# A nanobody against Microcystis cytidine deaminase

A glutamine stands out from a helix of cytidine deaminase from Microcystis, its amide able both to donate and to accept hydrogen bonds. Together with a nearby strand, this helix forms the site for a designed nanobody.

Target sequence: MTLSDQERQQLCDTAREVAKLSYSPYSRFRVGAAVLTNKKIYAGTNVENASYGLSLCAERATLAQIIAAGDREVRAIAIACIDGVDKDDISQLTPCGACRQWIAELAPQAEIIICGTQQNYRFNLSDLLPFSFRF

Starting nanobody: QVQLQESGGGLVQAGGSLRLSCAASRSVVDKLVVNWYRQPPGMQRELVATIYSDGRLSYADSVKGRFTISRDRARNTVYLQMNSLKPEDTGVYYCNAYLFDRRRLVADIYWGQGTQVTVSS

Co-folded model of the target and the binder:
């Protein structure tokens, strides 16, 4: 079932609200994710580390929560940053490569929504990670 | 856990009106985001109207000016007033709702069972 623009906006609003809970003292770049399954909406934030390689993206934090809950039927993943990001440069908003691989593993059929200030941008995983690694 | 029950559907002639009700099993309608969806025969379910917990309203373009969503705290119910009905408004109407809990970072999604609306020409 395809989401409407209103449904996408509802997820984006949730992602923006939870981004306020982010731990991002170094970059000051607060990111939230809202993930819609058939049963629930889950949310999560980025968690930075002084060693940036140890930082956890909002997408991965939220997907880990969903797996632990046993809720595997992911329909959509909305991602929002509430700091310093130009709405016209979505390259600063799309998932990092690690998050793209996590989505490929755990939620490959999900619609990926990048929450801009003027509009929301939609992708399938294959748009962002063609020929993803699989066993 | 919240249970939702729709009522008020039926057969009506084009140009007529109906009011749908979505009754919640607990006194929580102020805290919910409540959506009305419809599913036309043989088509995908589509979002029609939303009432947010803070009272903001949103409508699909196809129903703006004809449909009004509202809530009644005393009756723990959300309504969809549908005026100037057209044959293309025919379908099963569902309410759904969620309450986002910021501390748990989760919202459960609740669906009603649906009520049939048929608009004859």
């Amino acid at each position: 079932m395809t989401l409407s623009d209103q449904e996408r906006q509802q997820l984006c609003d949730t992602a923006r609200e939870v981004a306020k809970l982010s731990y991002s003292p170094y970059s000051r770049f607060r990111v939230g994710a809202a993930v819609l399954t058939n049963k629930k909406i889950y949310a999560g934030t980025n968690v930075e580390n002084a060693s940036y390689g140890l930082s956890l993206c909002a997408e991965r934090a939220t997907l880990a929560q969903i797996i632990a809950a046993g809720d595997r039927e992911v329909r959509a993943i909305a991602i929002a940053c509430i700091d310093g990001v130009d709405k016209d440069d979505i390259s600063q908003l799309t998932p990092c490569g690690a998050c793209r691989q996590w989505i490929a593993e755990l939620a490959p059929q999900a619609e990926i929504i990048i929450c801009g200030t003027q509009q929301n941008y939609r992708f399938n995983l294959s748009d962002l990670l063609p020929f993803s690694f699989r066993f | 856990q919240v249970q939702l029950q729709e009522s008020g559907g039926g057969l009506v002639q084009a140009g007529g009106s109906l009011r749908l009700s979505c009754a919640a099993s607990r006194s929580v309608v102020d805290k919910l985001v409540v959506n009305w969806y419809r599913q036309p025969p043989g088509m995908q379910r589509e979002l029609v109207a939303t009432i947010y917990s803070d009272g903001r309203l949103s409508y699909a373009d196809s129903v703006k000016g004809r449909f009004t969503i509202s809530r009644d705290r005393a009756r723990n119910t959300v309504y969809l007033q549908m005026n100037s009905l057209k044959p293309e408004d025919t379908g099963v109407y569902y309410c759904n709702a969620y309450l986002f809990d910021r501390r748990r970072l989760v919202a459960d999604i609740y669906w009603g069972q649906g009520t049939q609306v048929t608009v004859s020409s």

Numbering runs sequentially along each chain, without an antibody scheme. All structures here are computer models, and the effects on binding are predicted from them, not measured.

That glutamine, the target's Gln10, hydrogen-bonds to the nanobody's Asn35 and Thr50 and lies against its Tyr52. CDR3 runs along the strand, where binder residues 105, 107 and 109 form backbone hydrogen bonds with target Ala43, Ile41 and Lys39, respectively. Each variant is built on and compared with the working design, initially the starting nanobody, and its edits are dropped unless stated otherwise.

## F100L/V106Y

Swapping in F100L/V106Y is predicted to leave a much weaker binder. In CDR3, Phe100 covers the target's Thr14, Val18 and Ala43, while Val106 rests against its Lys40 and Tyr42. The variant has no reliable modelled pose. Tyrosine may crowd the strand, but the two edits cannot be separated here.

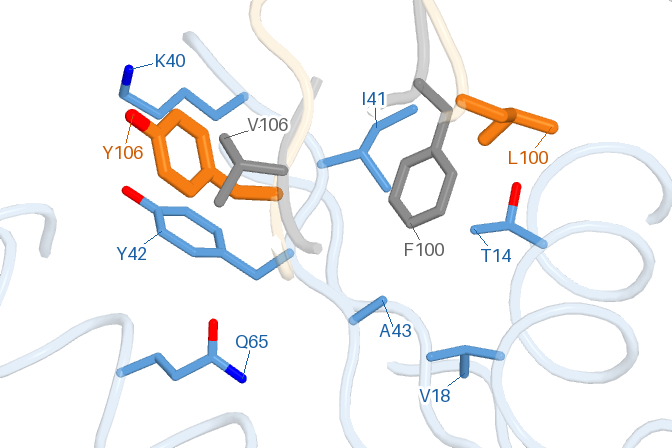
F100L/V106Y near target Thr14, Val18, Lys40 and Tyr42, with old side chains gray, new ones orange and target residues blue. These views use one predicted model apiece and draw its polar contacts as dashes; the discussion ignores those that don't recur across predictions.

## R56Y/L105V/I109T

With R56Y/L105V/I109T, predicted association is strongly disfavored. Arg56 in CDR2 only grazes target Asp13, but Leu105 and Ile109 pack at either end of the paired strand. No dependable pose emerges. Valine shortens one side chain and threonine makes the other polar, which may loosen the packing around the backbone bonds.

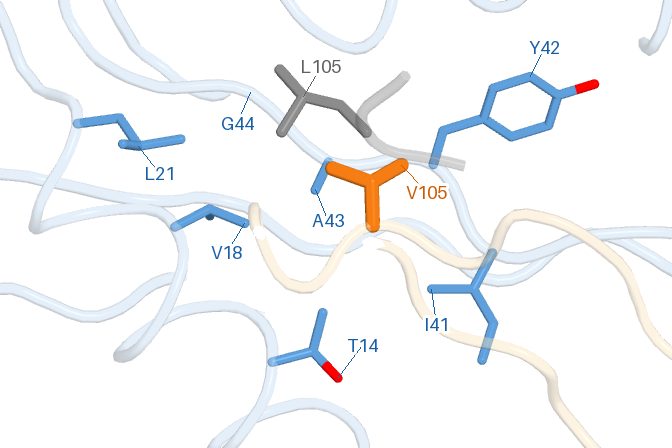
L105V laid onto the earlier pose, near target Val18, Leu21 and Ala43.

## L57I/L99E/R103E

Applied to the working design, L57I/L99E/R103E favors binding in the model, and all three edits are kept. Neither position 57 in CDR2 nor positions 99 and 103 in CDR3 touch the target steadily, before or after, so contacts do not explain the gain. The added negative charge might alter the loop's shape or electrostatics.

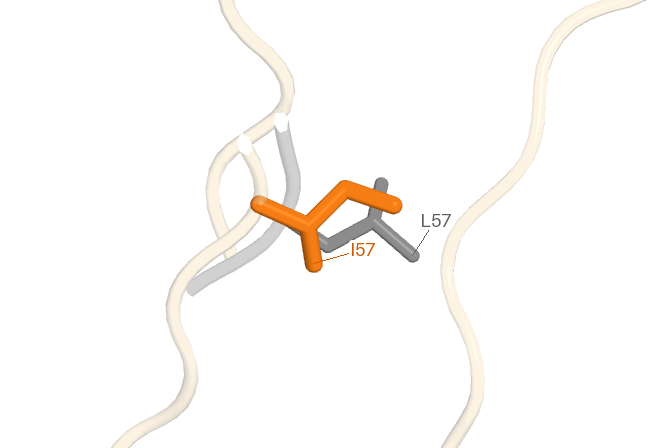
L57I, with no target residue close enough to be drawn.

## N35S/L105R

The computed verdict on N35S/L105R is a severely impaired binder, with no settled pose. Serine in CDR1 may be too short to reach target Gln10 as Asn35 does. Arginine at 105 also brings charge beside the backbone bond to target Ala43, in largely nonpolar surroundings.

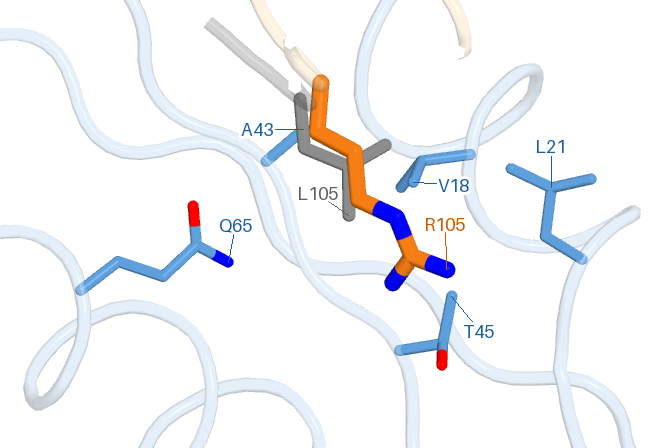
L105R near target Val18, Leu21, Ala43 and Gln65.

## R104D/D108G

Following R104D/D108G, predicted binding is sharply reduced, and the nanobody's placement becomes uncertain. Arg104 only brushes target Gln65, whereas Asp108 forms a salt bridge with target Lys40. Glycine cannot make that bridge and may leave this stretch of CDR3 too flexible.

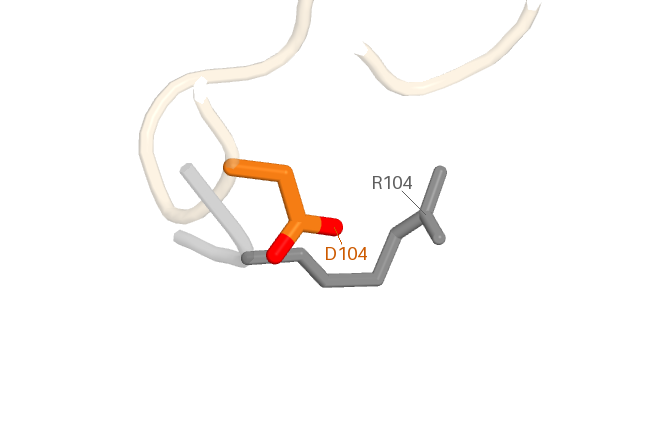
R104D laid onto the earlier pose, with no target residue near enough to show.

## V33S/F100V/L105V

The predicted effect of V33S/F100V/L105V is much weaker binding. Val33 in CDR1 has no lasting target contact, while Phe100 and Leu105 both meet target Ala43. No trustworthy pose is found. Two short, β-branched valines may cover this patch poorly.

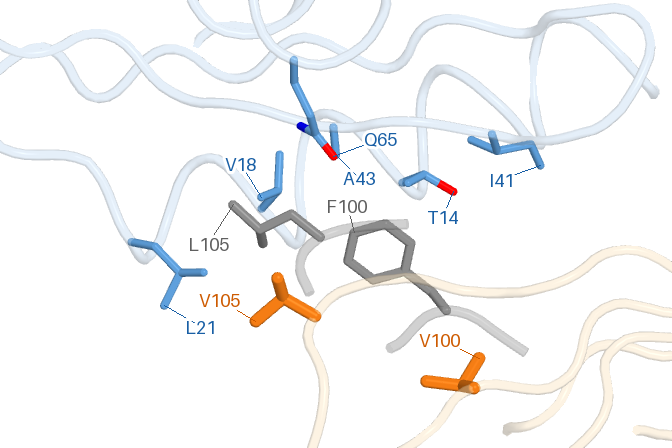
F100V and L105V laid onto the earlier pose, near target Thr14, Val18 and Ala43.

## V28N/D54S/F100L

Introducing V28N/D54S/F100L is expected to give a weaker binder. Positions 28 in CDR1 and 54 in CDR2 stay out of steady contact. Leu100 keeps phenylalanine's packing on target Ala43, but not on Thr14 or Val18.

Elsewhere, the binder's Tyr52 gains a hydrogen bond to target Asp13, and its Arg102 trades a salt bridge with target Glu17 for packing on Leu21. Binder Ser58 loses its hydrogen bond to target Gln6, and Val106 its packing on target Lys40. These scattered changes suggest a subtly shifted interface.

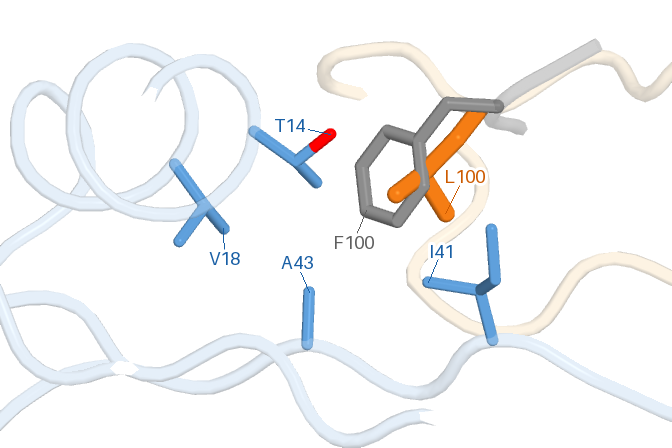
F100L near target Thr14, Val18, Ile41 and Ala43.

## Y52F/F100Y/I109L

For Y52F/F100Y/I109L, modelled association is heavily disfavored, with no credible pose. The edits remove a hydroxyl beside target Gln10, add one at the Val18 patch, and reshape the side chain lying on target Lys39, Lys40 and Ile41. Each looks conservative, yet any might disturb a close fit.

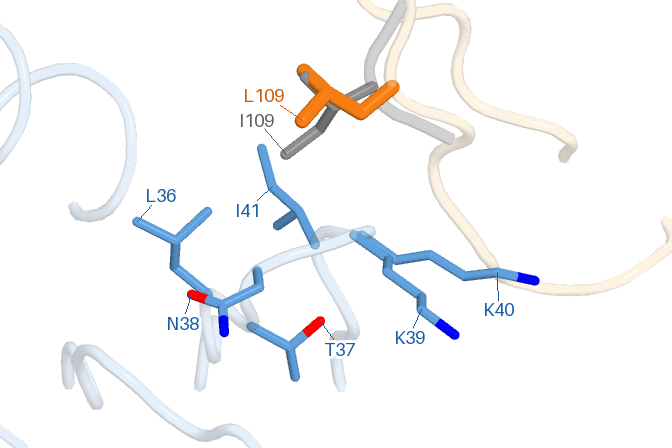
I109L laid onto the earlier pose, near target Leu36, Lys39, Lys40 and Ile41.

## V28N/F100L

Applied to the working design, V28N/F100L strongly favors predicted binding, and both edits are carried forward. Asn28 makes no steady target contact, and Leu100 only skims the target's Thr14, Val18 and Ala43. Contacts therefore do not explain the gain, and neither edit can claim it alone.

This variant differs from V28N/D54S/F100L only in retaining Asp54. That isolates D54S as harmful in this background, although position 54 has no steady target contact.

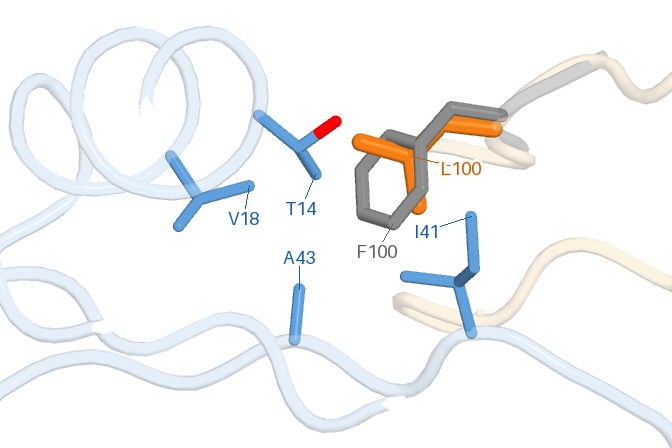
F100L beside target Thr14, Val18, Ile41 and Ala43.

## N35R/Y52K/R56I

The prediction for N35R/Y52K/R56I is a badly impaired binder, with no well-defined pose. Two long, positive side chains replace partners of target Gln10 and may fit poorly around it. Isoleucine also cannot make the salt bridge that Arg56 now forms with target Asp13.

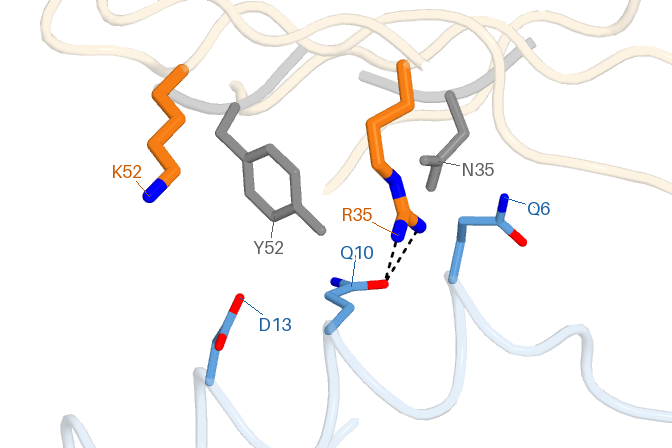
N35R and Y52K near target Gln6, Gln10 and Asp13.

## R56Y/Y59D/D108F

After R56Y/Y59D/D108F, computed binding falls steeply and the pose is unresolved. Tyr59 in CDR2 has only a glancing contact with target Gln6. The other edits put uncharged rings in place of the salt-bridge partners of target Asp13 and Lys40, a plausible source of the loss.

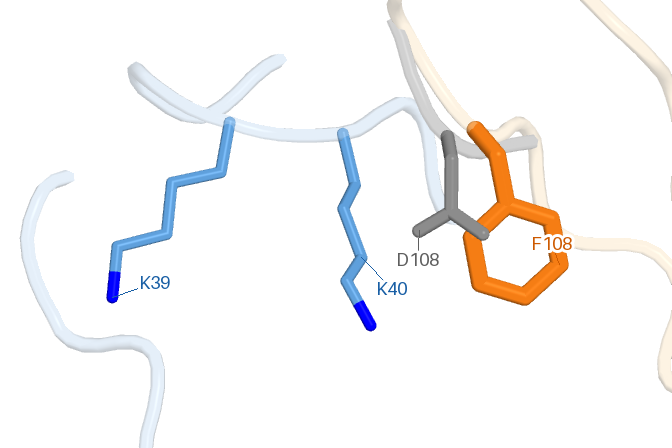
D108F laid onto the earlier pose, beside target Lys39 and Lys40.

## Y98K/L105M

Y98K/L105M is expected to make binding much weaker. In CDR3, Lys98 preserves tyrosine's hydrogen bond to target Gln10 and its packing on Ile41. Met105 keeps the Ala43 contacts and also reaches target Val18, Leu21 and Gly44. However, the backbone bond from binder Ile109 to target Lys39 disappears, so broader packing at one end of the strand may come with poorer pairing at the other.

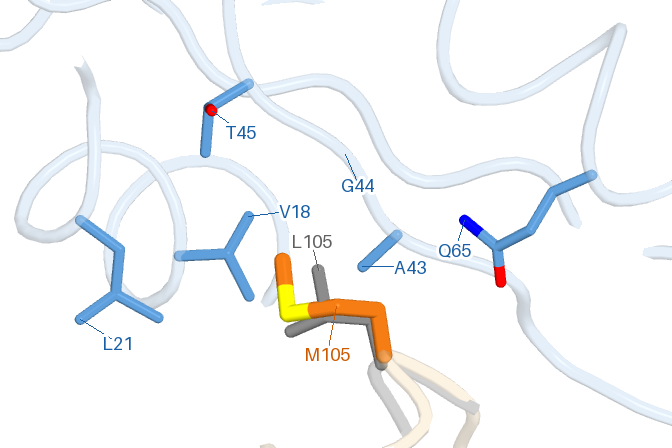
L105M near target Val18, Leu21, Ala43 and Gly44.

## Y52V/Y98F

Swapping in Y52V/Y98F is predicted to leave a far weaker binder, and no reliable pose is obtained. Both edits affect partners of target Gln10. Valine offers it less surface than Tyr52 does, and phenylalanine lacks the hydroxyl of Tyr98, its likely hydrogen-bonding group.

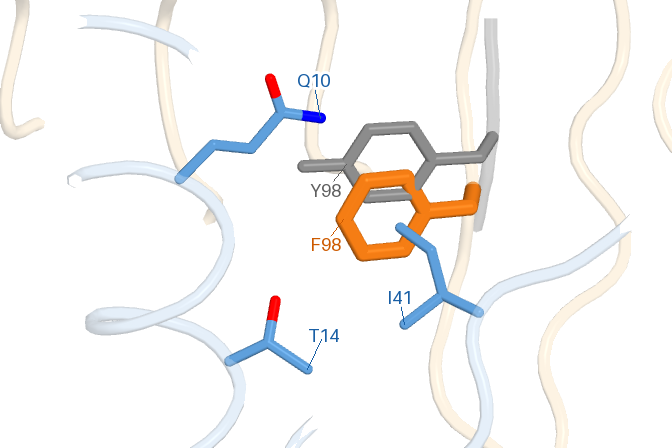
Y98F near target Gln10, Thr14 and Ile41.

## D108T/I109L

With D108T/I109L, association is predicted to be greatly disfavored, and the docking is uncertain. Threonine lacks the charge that pairs with target Lys40. Leucine moves the side-chain branch away from the backbone, which may suit the strand pairing at target Lys39 less well.

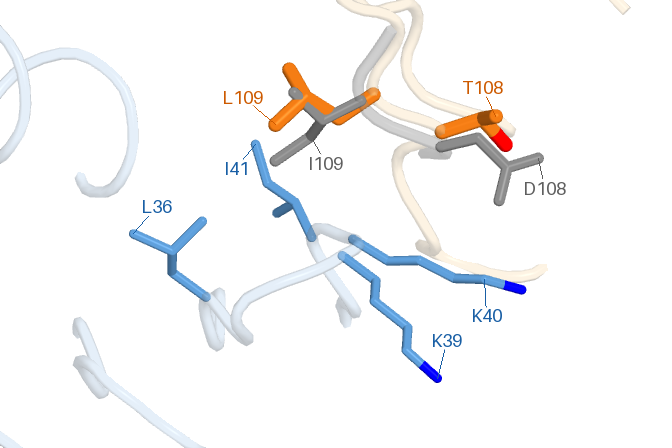
D108T/I109L laid onto the earlier pose, near target Lys39, Lys40 and Ile41.

## S58Y/A107Y

S58Y/A107Y strongly disfavors binding in the model. In CDR2, Tyr58 packs against target Gln6, which serine hardly reaches, and binder Tyr52 gains a hydrogen bond to that glutamine. Tyr107 keeps its backbone bond to target Ile41 and adds packing on Thr14 and Ile41. These contacts do not account for the loss, though the bulky rings may introduce strain.

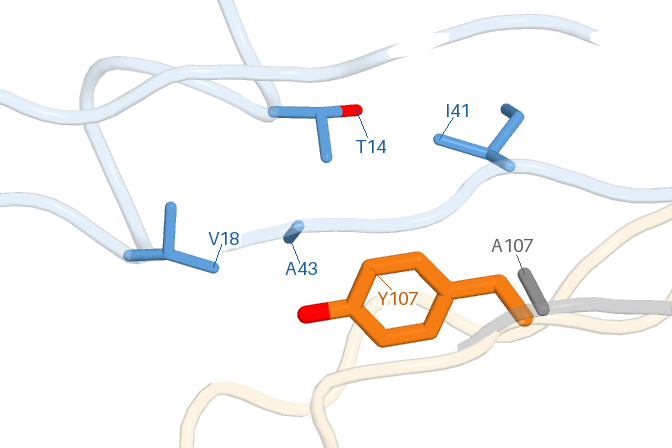
A107Y near target Thr14, Val18, Ile41 and Ala43.

## N35M/R56S

The predicted verdict on N35M/R56S is a greatly impaired binder, without a convincing pose. Methionine lacks the amide that bonds to target Gln10, and serine has neither the reach nor the charge to bridge to target Asp13. Either loss could contribute.

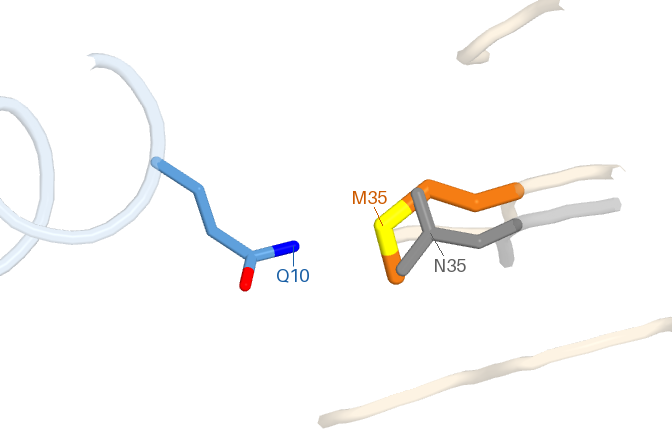
N35M beside target Gln10.

## What the target wants

The best design carries V28N/L57I/L99E/F100L/R103E. It is predicted to bind far better than the starting nanobody, and its modelled interface is well defined.

Final nanobody: QVQLQESGGGLVQAGGSLRLSCAASRSNVDKLVVNWYRQPPGMQRELVATIYSDGRISYADSVKGRFTISRDRARNTVYLQMNSLKPEDTGVYYCNAYELDRERLVADIYWGQGTQVTVSS

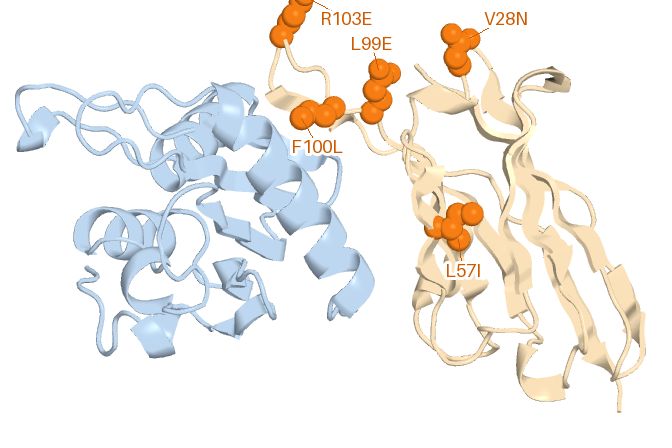
The final complex, with the target pale blue, the binder pale orange and side chains that differ from the start as orange spheres.

The predictions favor surrounding target Gln10 with hydrogen-bonding partners, here Asn35, Thr50 and Tyr98, with the ring of Tyr52 alongside. Farther along the helix, they favor complementary charge: binder Arg56 for target Asp13, and Arg102 for Glu17. The framework's Tyr37 hydrogen-bonds to target Glu7, while its Leu47 and Gln44 rest on target Gln6 and Met1.

At the strand, they favor keeping three backbone bonds and the side chains that accompany them: aliphatic Leu105, Val106 and Ile109, small Ala107, and acidic Asp108 opposite target Lys40. Light contact from binder Leu100 appears sufficient near target Val18. Asp54 is worth retaining despite its lack of direct contact.

Because edits come in groups, most single-position preferences remain inferences. The predictions argue against replacing the partners of Gln10, removing the salt bridges to Asp13 and Lys40, or adding bulk along the strand merely to gain contacts. Both predicted improvements leave these features unedited and change residues at or beyond the edge of the interface.